# A nanobody against bacterial ribosomal protein bS16

The surface of small ribosomal subunit protein bS16 covered by this nanobody consisted of two helical stretches and the loop between them. It mixed lysines and acidic residues with aliphatic side chains and exposed backbone.

Target sequence: MAVQIRMKRVGAINRSQWRIVVADVKMPRDGRFIEEIGSYDPLPLDEKFKINKDRLEYWLGQGARLSPSVKSLIKRAAKKTKKLTGAKS

Starting nanobody sequence: EVQLVESGGGLVQPGGSLTLSCAASGFIDDLIWTAWYRQAPGKKRELVAGILLNGYTTYADSVKGRFTISRDNAKNSVYLQMNSLRAEDTAVYYCAAIDLYSDSEANDRYWGQGTLVTVSS

Computed backbone of the complex, before any changes:
């Protein structure tokens, strides 16, 4: 069974929010899922992205694939953290 | 495309230490996740430790407190420091990574060829 870490749409018609879920790749995007591991709210100025890093690494270790949208969120979050730590001189 | 090369395996006594290295051919900053797996004879490959691009780490319960994963961007490498080694740590250790640029959902990670660690008196 192949599983994917992807976003599932929730929230009101005019106010989309997302759950980050682990699901069978054959299931519809907004269908049943195995585990919810995070959330994403694009509306706040600084975007609210939360992910349980232990569950993320567990499922990555089991071979779960990352959807392009979840990859993009992880990349943005990691680059913002790196820029703020003073890794530049 | 990323190439991963493991090194540092060998024969070590129980209670000893080893450091494994995983050198990447591309930029390590392009790896969302890098991990060490191991596979003992007749057993399934299991996750040992992982490190996310932002530096967050996790460990299998069996190695927690004994093993440390780290990144060194200047050397473009990921390391696994293994302390207090036990006979059950004997395995082939593999480096694996997920990069930012893979467009294939069917095969989204790269694997090294493995390095053998033997813990024996």
């Amino acid at each position: 069974m192949a599983v994917q870490i992807r976003m599932k749409r929730v929230g009101a018609i005019n106010r989309s929010q997302w759950r980050i879920v682990v699901a069978d790749v054959k299931m519809p995007r907004d269908g049943r899922f195995i585990e919810e591991i995070g959330s994403y709210d694009p509306l706040p100025l600084d975007e609210k992205f939360k992910i349980n890093k232990d569950r993320l690494e567990y499922w990555l270790g089991q071979g779960a694939r990352l959807s392009p949208s979840v990859k993009s969120l992880i990349k943005r979050a990691a680059k913002k953290t790196k820029k703020l730590t003073g890794a530049k001189s | 495309e990323v190439q991963l090369v493991e090194s540092g395996g060998g024969l070590v006594q129980p209670g000893g230490s080893l450091t494994l290295s995983c050198a990447a051919s591309g930029f390590i900053d392009d790896l969302i996740w890098t991990a060490w797996y191991r596979q003992a004879p007749g057993k399934k490959r299991e996750l040992v430790a992982g490190i996310l691009l932002n530096g967050y780490t996790t460990y299998a319960d069996s190695v927690k407190g004994r093993f440390t994963i780290s990144r060194d961007n200047a050397k473009n490498s990921v390391y696994l420091q293994m302390n207090s080694l036990r006979a059950e740590d004997t395995a082939v250790y593999y480096c694996a990574a997920i990069d930012l640029y893979s467009d294939s959902e069917a095969n989204d990670r790269y694997w090294g060829q493995g390095t053998l660690v033997t813990v024996s008196s």

Numbering runs sequentially along each chain, without an antibody scheme. At the start, CDR2 lay mainly along the target helix bearing Lys53 to Gly61. CDR3 met the loop from Gly63 to Leu66 and the following helix, while CDR1 reached both helices. All structures and outcomes here are computed predictions, and real binding may differ.

In each round a script made one edit to the parent, the best design up to that point.

## Round 1: R109L

R109L, in CDR3, was predicted to weaken binding greatly. In the parent, Arg109 hydrogen-bonded to the backbone of target Leu60 and Ala64 and rested against Gly63. Leucine has no side-chain donor for such bonds, a likely cause of the loss, although the variant could not be placed reliably on the target.

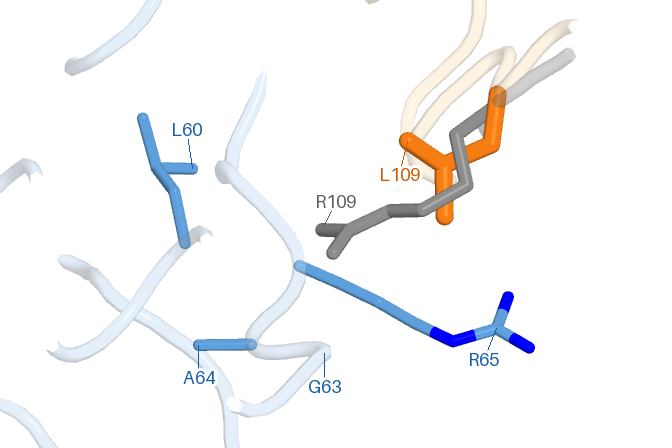
R109L beside target Leu60, Gly63, Ala64 and Arg65, with the old side chain in gray, the new one in orange and target residues in blue. Only one of the repeated predictions is pictured each time, with dashes for its possible hydrogen bonds; only those that persist from model to model count as bonds in the text.

## Round 2: L52K

With L52K in CDR2, the nanobody was far less likely to bind, by the model. Leu52 had nestled against target Lys53, Leu56 and Glu57, whereas the variant had no dependable binding arrangement. Lysine probably suited this close packing poorly, and it would bring a positive charge near target Lys53.

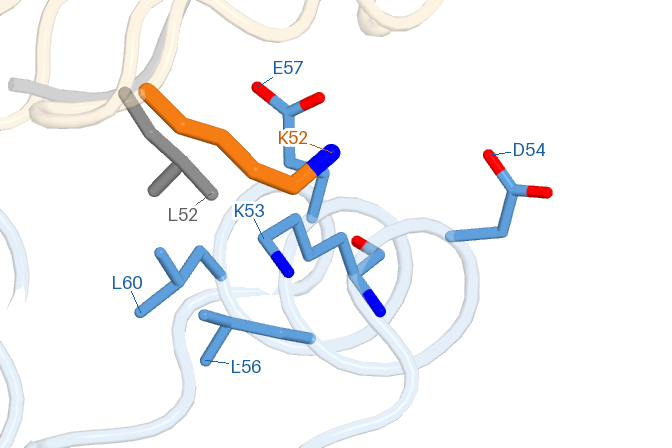
L52K, with the variant laid onto the parent's pose, near target Lys53, Asp54, Leu56, Glu57 and Leu60.

## Round 3: Y56R

The CDR2 edit Y56R was predicted to be damaging. Tyr56 had lain against target Lys53 and Asp54 and hydrogen-bonded to the latter. Arginine might in principle pair with that aspartate, but no convincing complex emerged. A flexible cation may be a poor substitute for a flat ring next to a lysine.

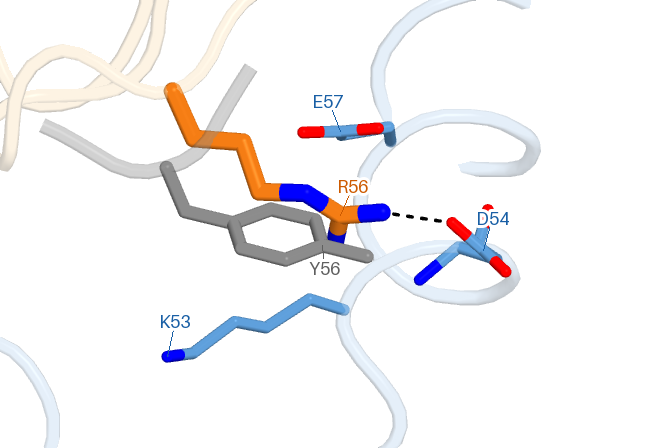
Y56R alongside target Lys53, Asp54 and Glu57.

## Round 4: T58Y

T58Y, also in CDR2, was predicted to be tolerated without benefit, and the parent was kept. Tyrosine still touched target Glu57, but the backbone hydrogen bond that Thr58 had made to it disappeared, as did the contact of binder Asp108 with target Arg65. These interactions seemed dispensable, or else the larger side chain made up for them.

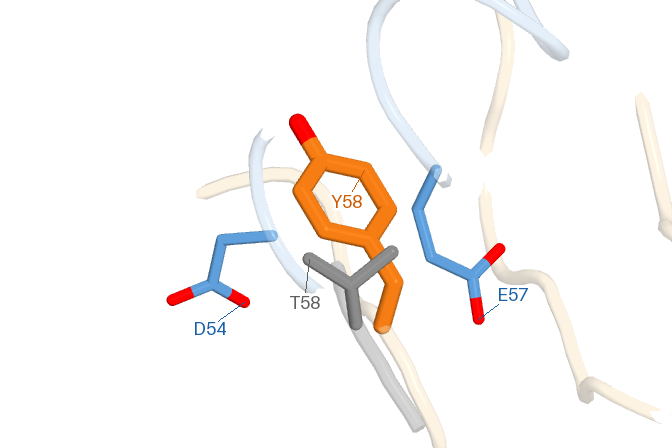
T58Y near target Asp54 and Glu57.

## Round 5: R109F

Placing an aromatic ring in CDR3 through R109F was predicted to be severely damaging. Phenylalanine is flat, like the tip of arginine, but its ring cannot reproduce the hydrogen bonds to the backbone of target Leu60 and Ala64. The variant's position on the target was uncertain, and a flat surface alone appeared insufficient.

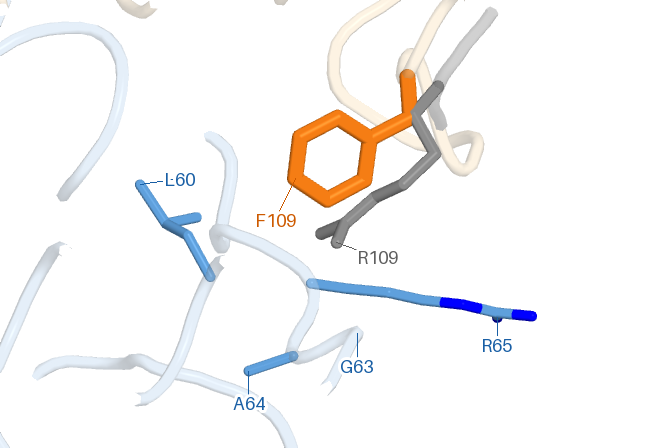
R109F with target Leu60, Gly63, Ala64 and Arg65.

## Round 6: W33V

By the model, W33V in CDR1 made binding much less likely. Trp33 had spread across target Glu57, Leu60 and Gly61 while hydrogen-bonding to Glu57. The valine variant gave no trustworthy complex. Because glycine leaves the helix backbone exposed, a broad indole can cover it in a way that a short, branched side chain presumably cannot.

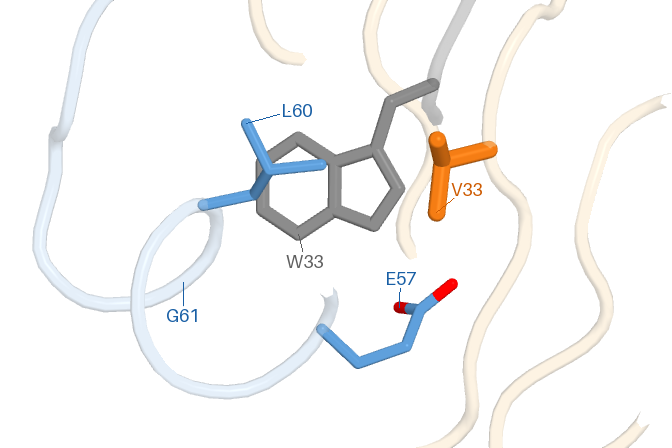
W33V facing target Glu57, Leu60 and Gly61.

## Round 7: R109E

The charge reversal R109E was predicted to weaken binding sharply. Arg109 had met the target backbone where a helix ends, a place where free carbonyl oxygens tend to welcome donors and positive charge. Glutamate offers neither and might be repelled, though the modelled complex was too uncertain to show this.

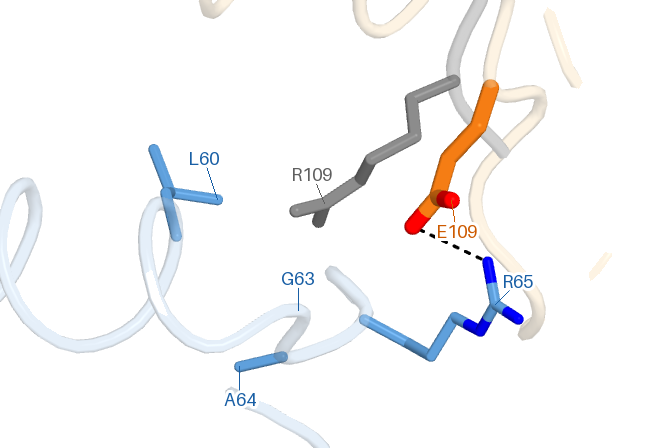
R109E near target Leu60, Gly63, Ala64 and Arg65.

## Round 8: W33T

W33T was predicted to be highly damaging, and it left the nanobody without a well-defined placement. Threonine has a hydroxyl that can donate a hydrogen bond, but it is much smaller than tryptophan. It probably could neither reach target Glu57 in the same way nor cover Leu60 and Gly61.

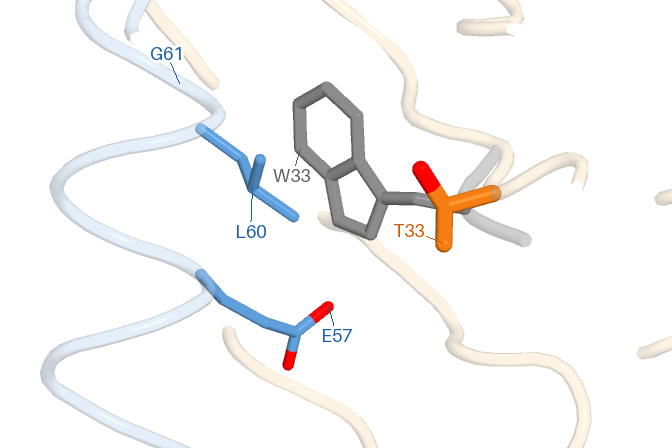
W33T, with the variant superimposed on the parent's pose, beside target Glu57, Leu60 and Gly61.

## Round 9: R109Y

The R109Y variant was far less likely to bind than the parent, by the model, and its contacts could not be read with confidence. Tyrosine does carry a donor, but a neutral hydroxyl on a rigid ring apparently could not replace arginine's charged group at the backbone of target Leu60 and Ala64.

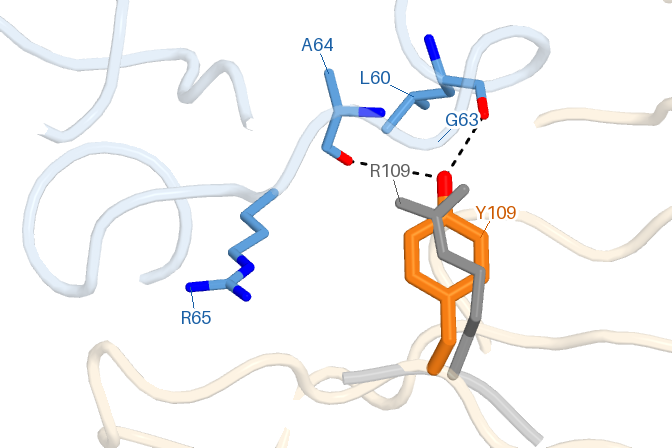
R109Y alongside target Leu60, Gly63, Ala64 and Arg65.

## Round 10: Y56H

Y56H was predicted to strengthen binding, and the variant became the new parent. His56 preserved tyrosine's packing against target Lys53 and Asp54 and its hydrogen bond to Asp54, and it added a hydrogen bond to target Glu57. The compact ring, with its two nitrogens, seemed well placed to engage these acidic residues on neighbouring turns of the helix.

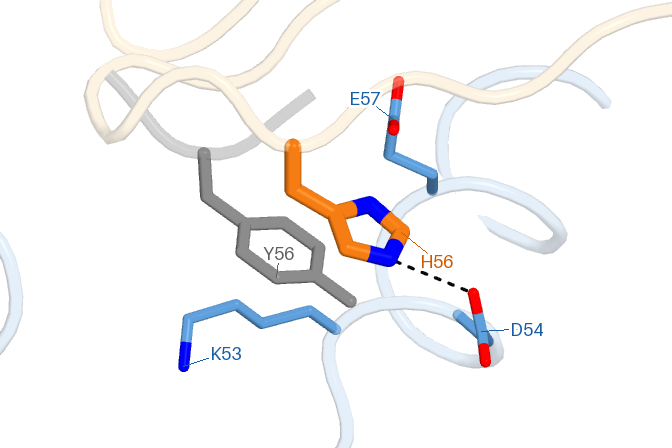
Y56H with target Lys53, Asp54 and Glu57.

## Round 11: L52V

Shortening a CDR2 side chain with L52V was predicted to weaken binding substantially. Val52 still touched target Glu57 and made a backbone hydrogen bond to it, but no longer reached target Lys53 or Leu56.

Its neighbours changed too. Binder Trp33 lost its packing against target Glu57, binder Ile51 lost its backbone hydrogen bond to that residue, and binder Asn54 parted from target Lys53. Leucine's nonpolar reach appeared to help seat this whole region.

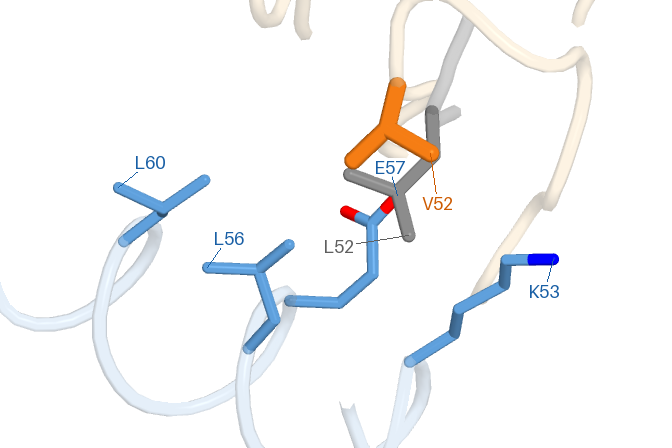
L52V facing target Lys53, Leu56, Glu57 and Leu60.

## Round 12: T57Y

T57Y, in CDR2, was predicted to be very damaging. Binder Thr57 had only grazed target Glu57, and the variant could not be positioned reliably, so the contacts did not explain the result. The bulky ring may have disturbed the shape of CDR2.

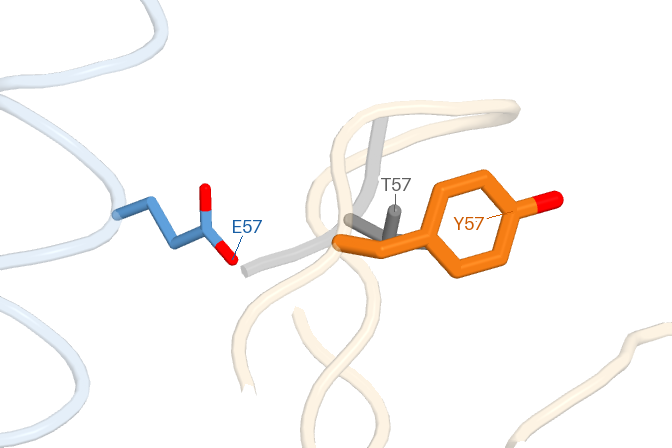
The binder edit T57Y near target Glu57.

## Round 13: L100V

The CDR3 edit L100V was predicted to be advantageous and was carried forward with Y56H. Leu100 had touched target Lys75, whereas Val100 lay against both Lys71 and Lys75, whose hydrocarbon stems can accommodate a nonpolar neighbour.

Elsewhere, binder Asp30 gained a salt bridge with target Lys75, binder Leu53 met the same lysine, and binder Ile98 reached target Leu66. Binder Tyr101 lost contact with target Lys75, and the backbone hydrogen bond from binder Ile51 to target Glu57 disappeared. The smaller side chain may have let the loops settle more favorably overall.

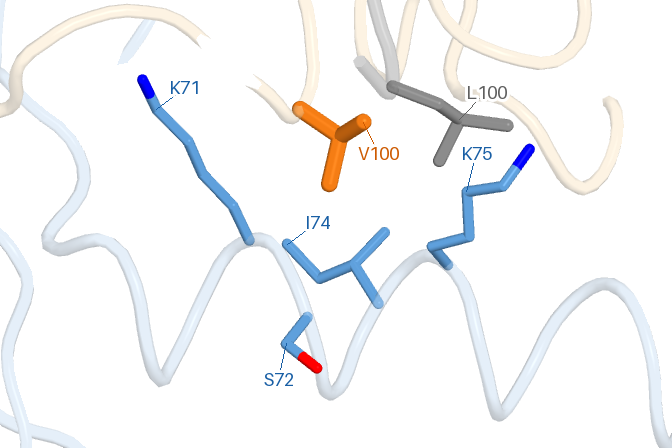
L100V beside target Lys71, Ser72, Ile74 and Lys75.

## Round 14: N54D

With N54D in CDR2, the nanobody was more likely to bind, by the model, and this edit also passed into the parent. Asn54 had leaned against target Lys53. Aspartate kept that contact and added a salt bridge, so the gain plausibly came from supplying a complementary charge in nearly the same shape. Binder Ile51 regained its backbone hydrogen bond to target Glu57, while binder Asp99 lost its own to target Lys71.

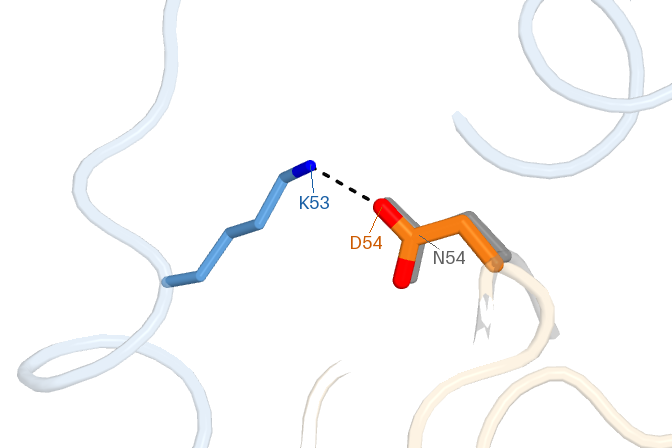
The binder edit N54D next to target Lys53.

## Round 15: I32Y

I32Y, in CDR1, was predicted to weaken binding. Ile32 had touched target Lys71 and Ile74, and tyrosine kept Ile74 but exchanged Lys71 for Leu56. Binder Ile98 shifted from target Leu66 to Leu60, and binder Val100 and Tyr101 gained contacts with target Ile74 and Lys75, respectively.

However, binder Asp29 lost a salt bridge with target Lys82, and binder Leu53 left target Ala78. The larger ring seemed to rearrange the interface at the expense of the far end of that helix.

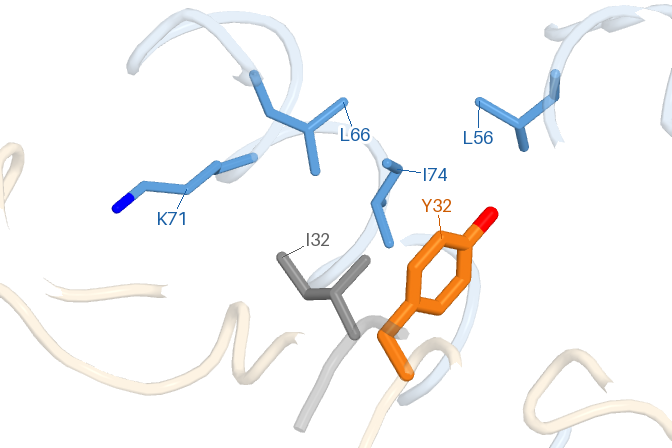
I32Y among target Leu56, Leu66, Lys71 and Ile74.

## Round 16: R109I

R109I was predicted to be damaging, and the parent stood. Ile109 made no persistent contact with the target, giving up the hydrogen bonds to Leu60 and Ala64 and the packing against Gly63. The penalty was milder than for earlier replacements here. The improved parent may have cushioned the loss, but isoleucine was never tried in the starting design.

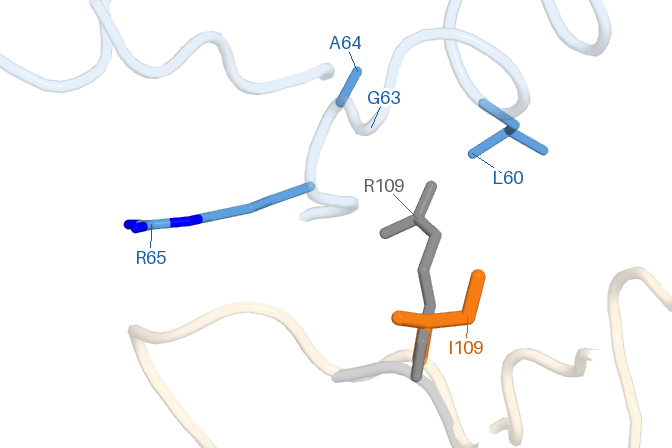
R109I with target Leu60, Gly63, Ala64 and Arg65.

## Round 17: S104D

The CDR3 edit S104D was predicted to be tolerated, leaving the design about level with the parent, and it was not adopted. Neither serine nor aspartate engaged the target consistently. An added negative charge apparently offered little without a partner, even on this lysine-rich surface.

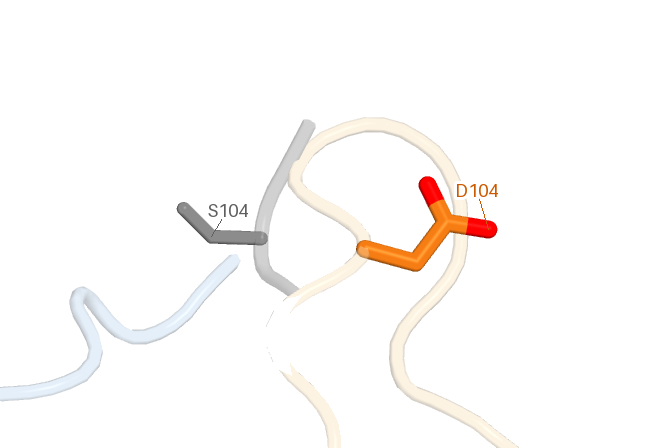
S104D, with the parent laid onto the new pose and no target residue close enough to be drawn.

## The final design

The best design combined Y56H, L100V and N54D. By the model, it was far more likely to bind than the starting nanobody, and its interface was predicted with confidence.

Final sequence: EVQLVESGGGLVQPGGSLTLSCAASGFIDDLIWTAWYRQAPGKKRELVAGILLDGHTTYADSVKGRFTISRDNAKNSVYLQMNSLRAEDTAVYYCAAIDVYSDSEANDRYWGQGTLVTVSS

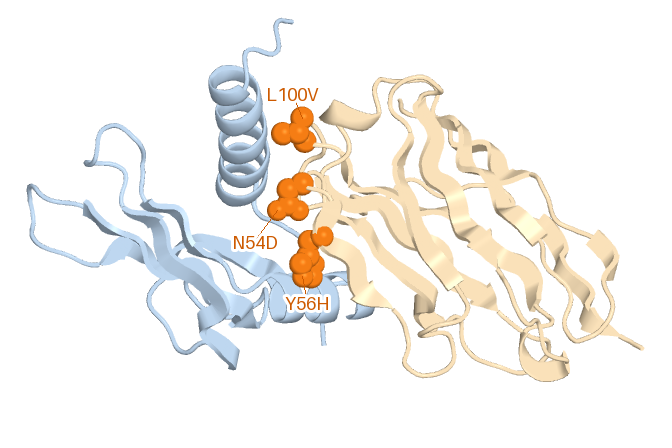
The whole final complex, with the target in pale blue, the binder in pale orange and the side chains changed by N54D, Y56H and L100V as orange spheres.

## What this target wants from a binder

The predictions favored keeping three binder residues as anchors. Trp33 supplied a broad ring and a donor over target Glu57, Leu60 and Gly61. Leu52 provided a nonpolar side chain long enough to reach target Lys53 and Leu56. Arg109 offered charged donors to the backbone of target Leu60 and Ala64, and none of the aliphatic, aromatic or acidic replacements tried could match it.

Around these anchors, the predictions preferred modest adjustments in the binder: histidine at position 56 for target Asp54 and Glu57, aspartate at position 54 for target Lys53, and valine at position 100 against target Lys71 and Lys75. Tyrosine at binder position 58 and aspartate at 104 made little difference.

The changes to avoid, on the same computed evidence, were shrinking binder Trp33 or Leu52, replacing Arg109, putting a long cationic side chain at binder position 52 or 56, and introducing a bulky tyrosine at binder position 32 or 57.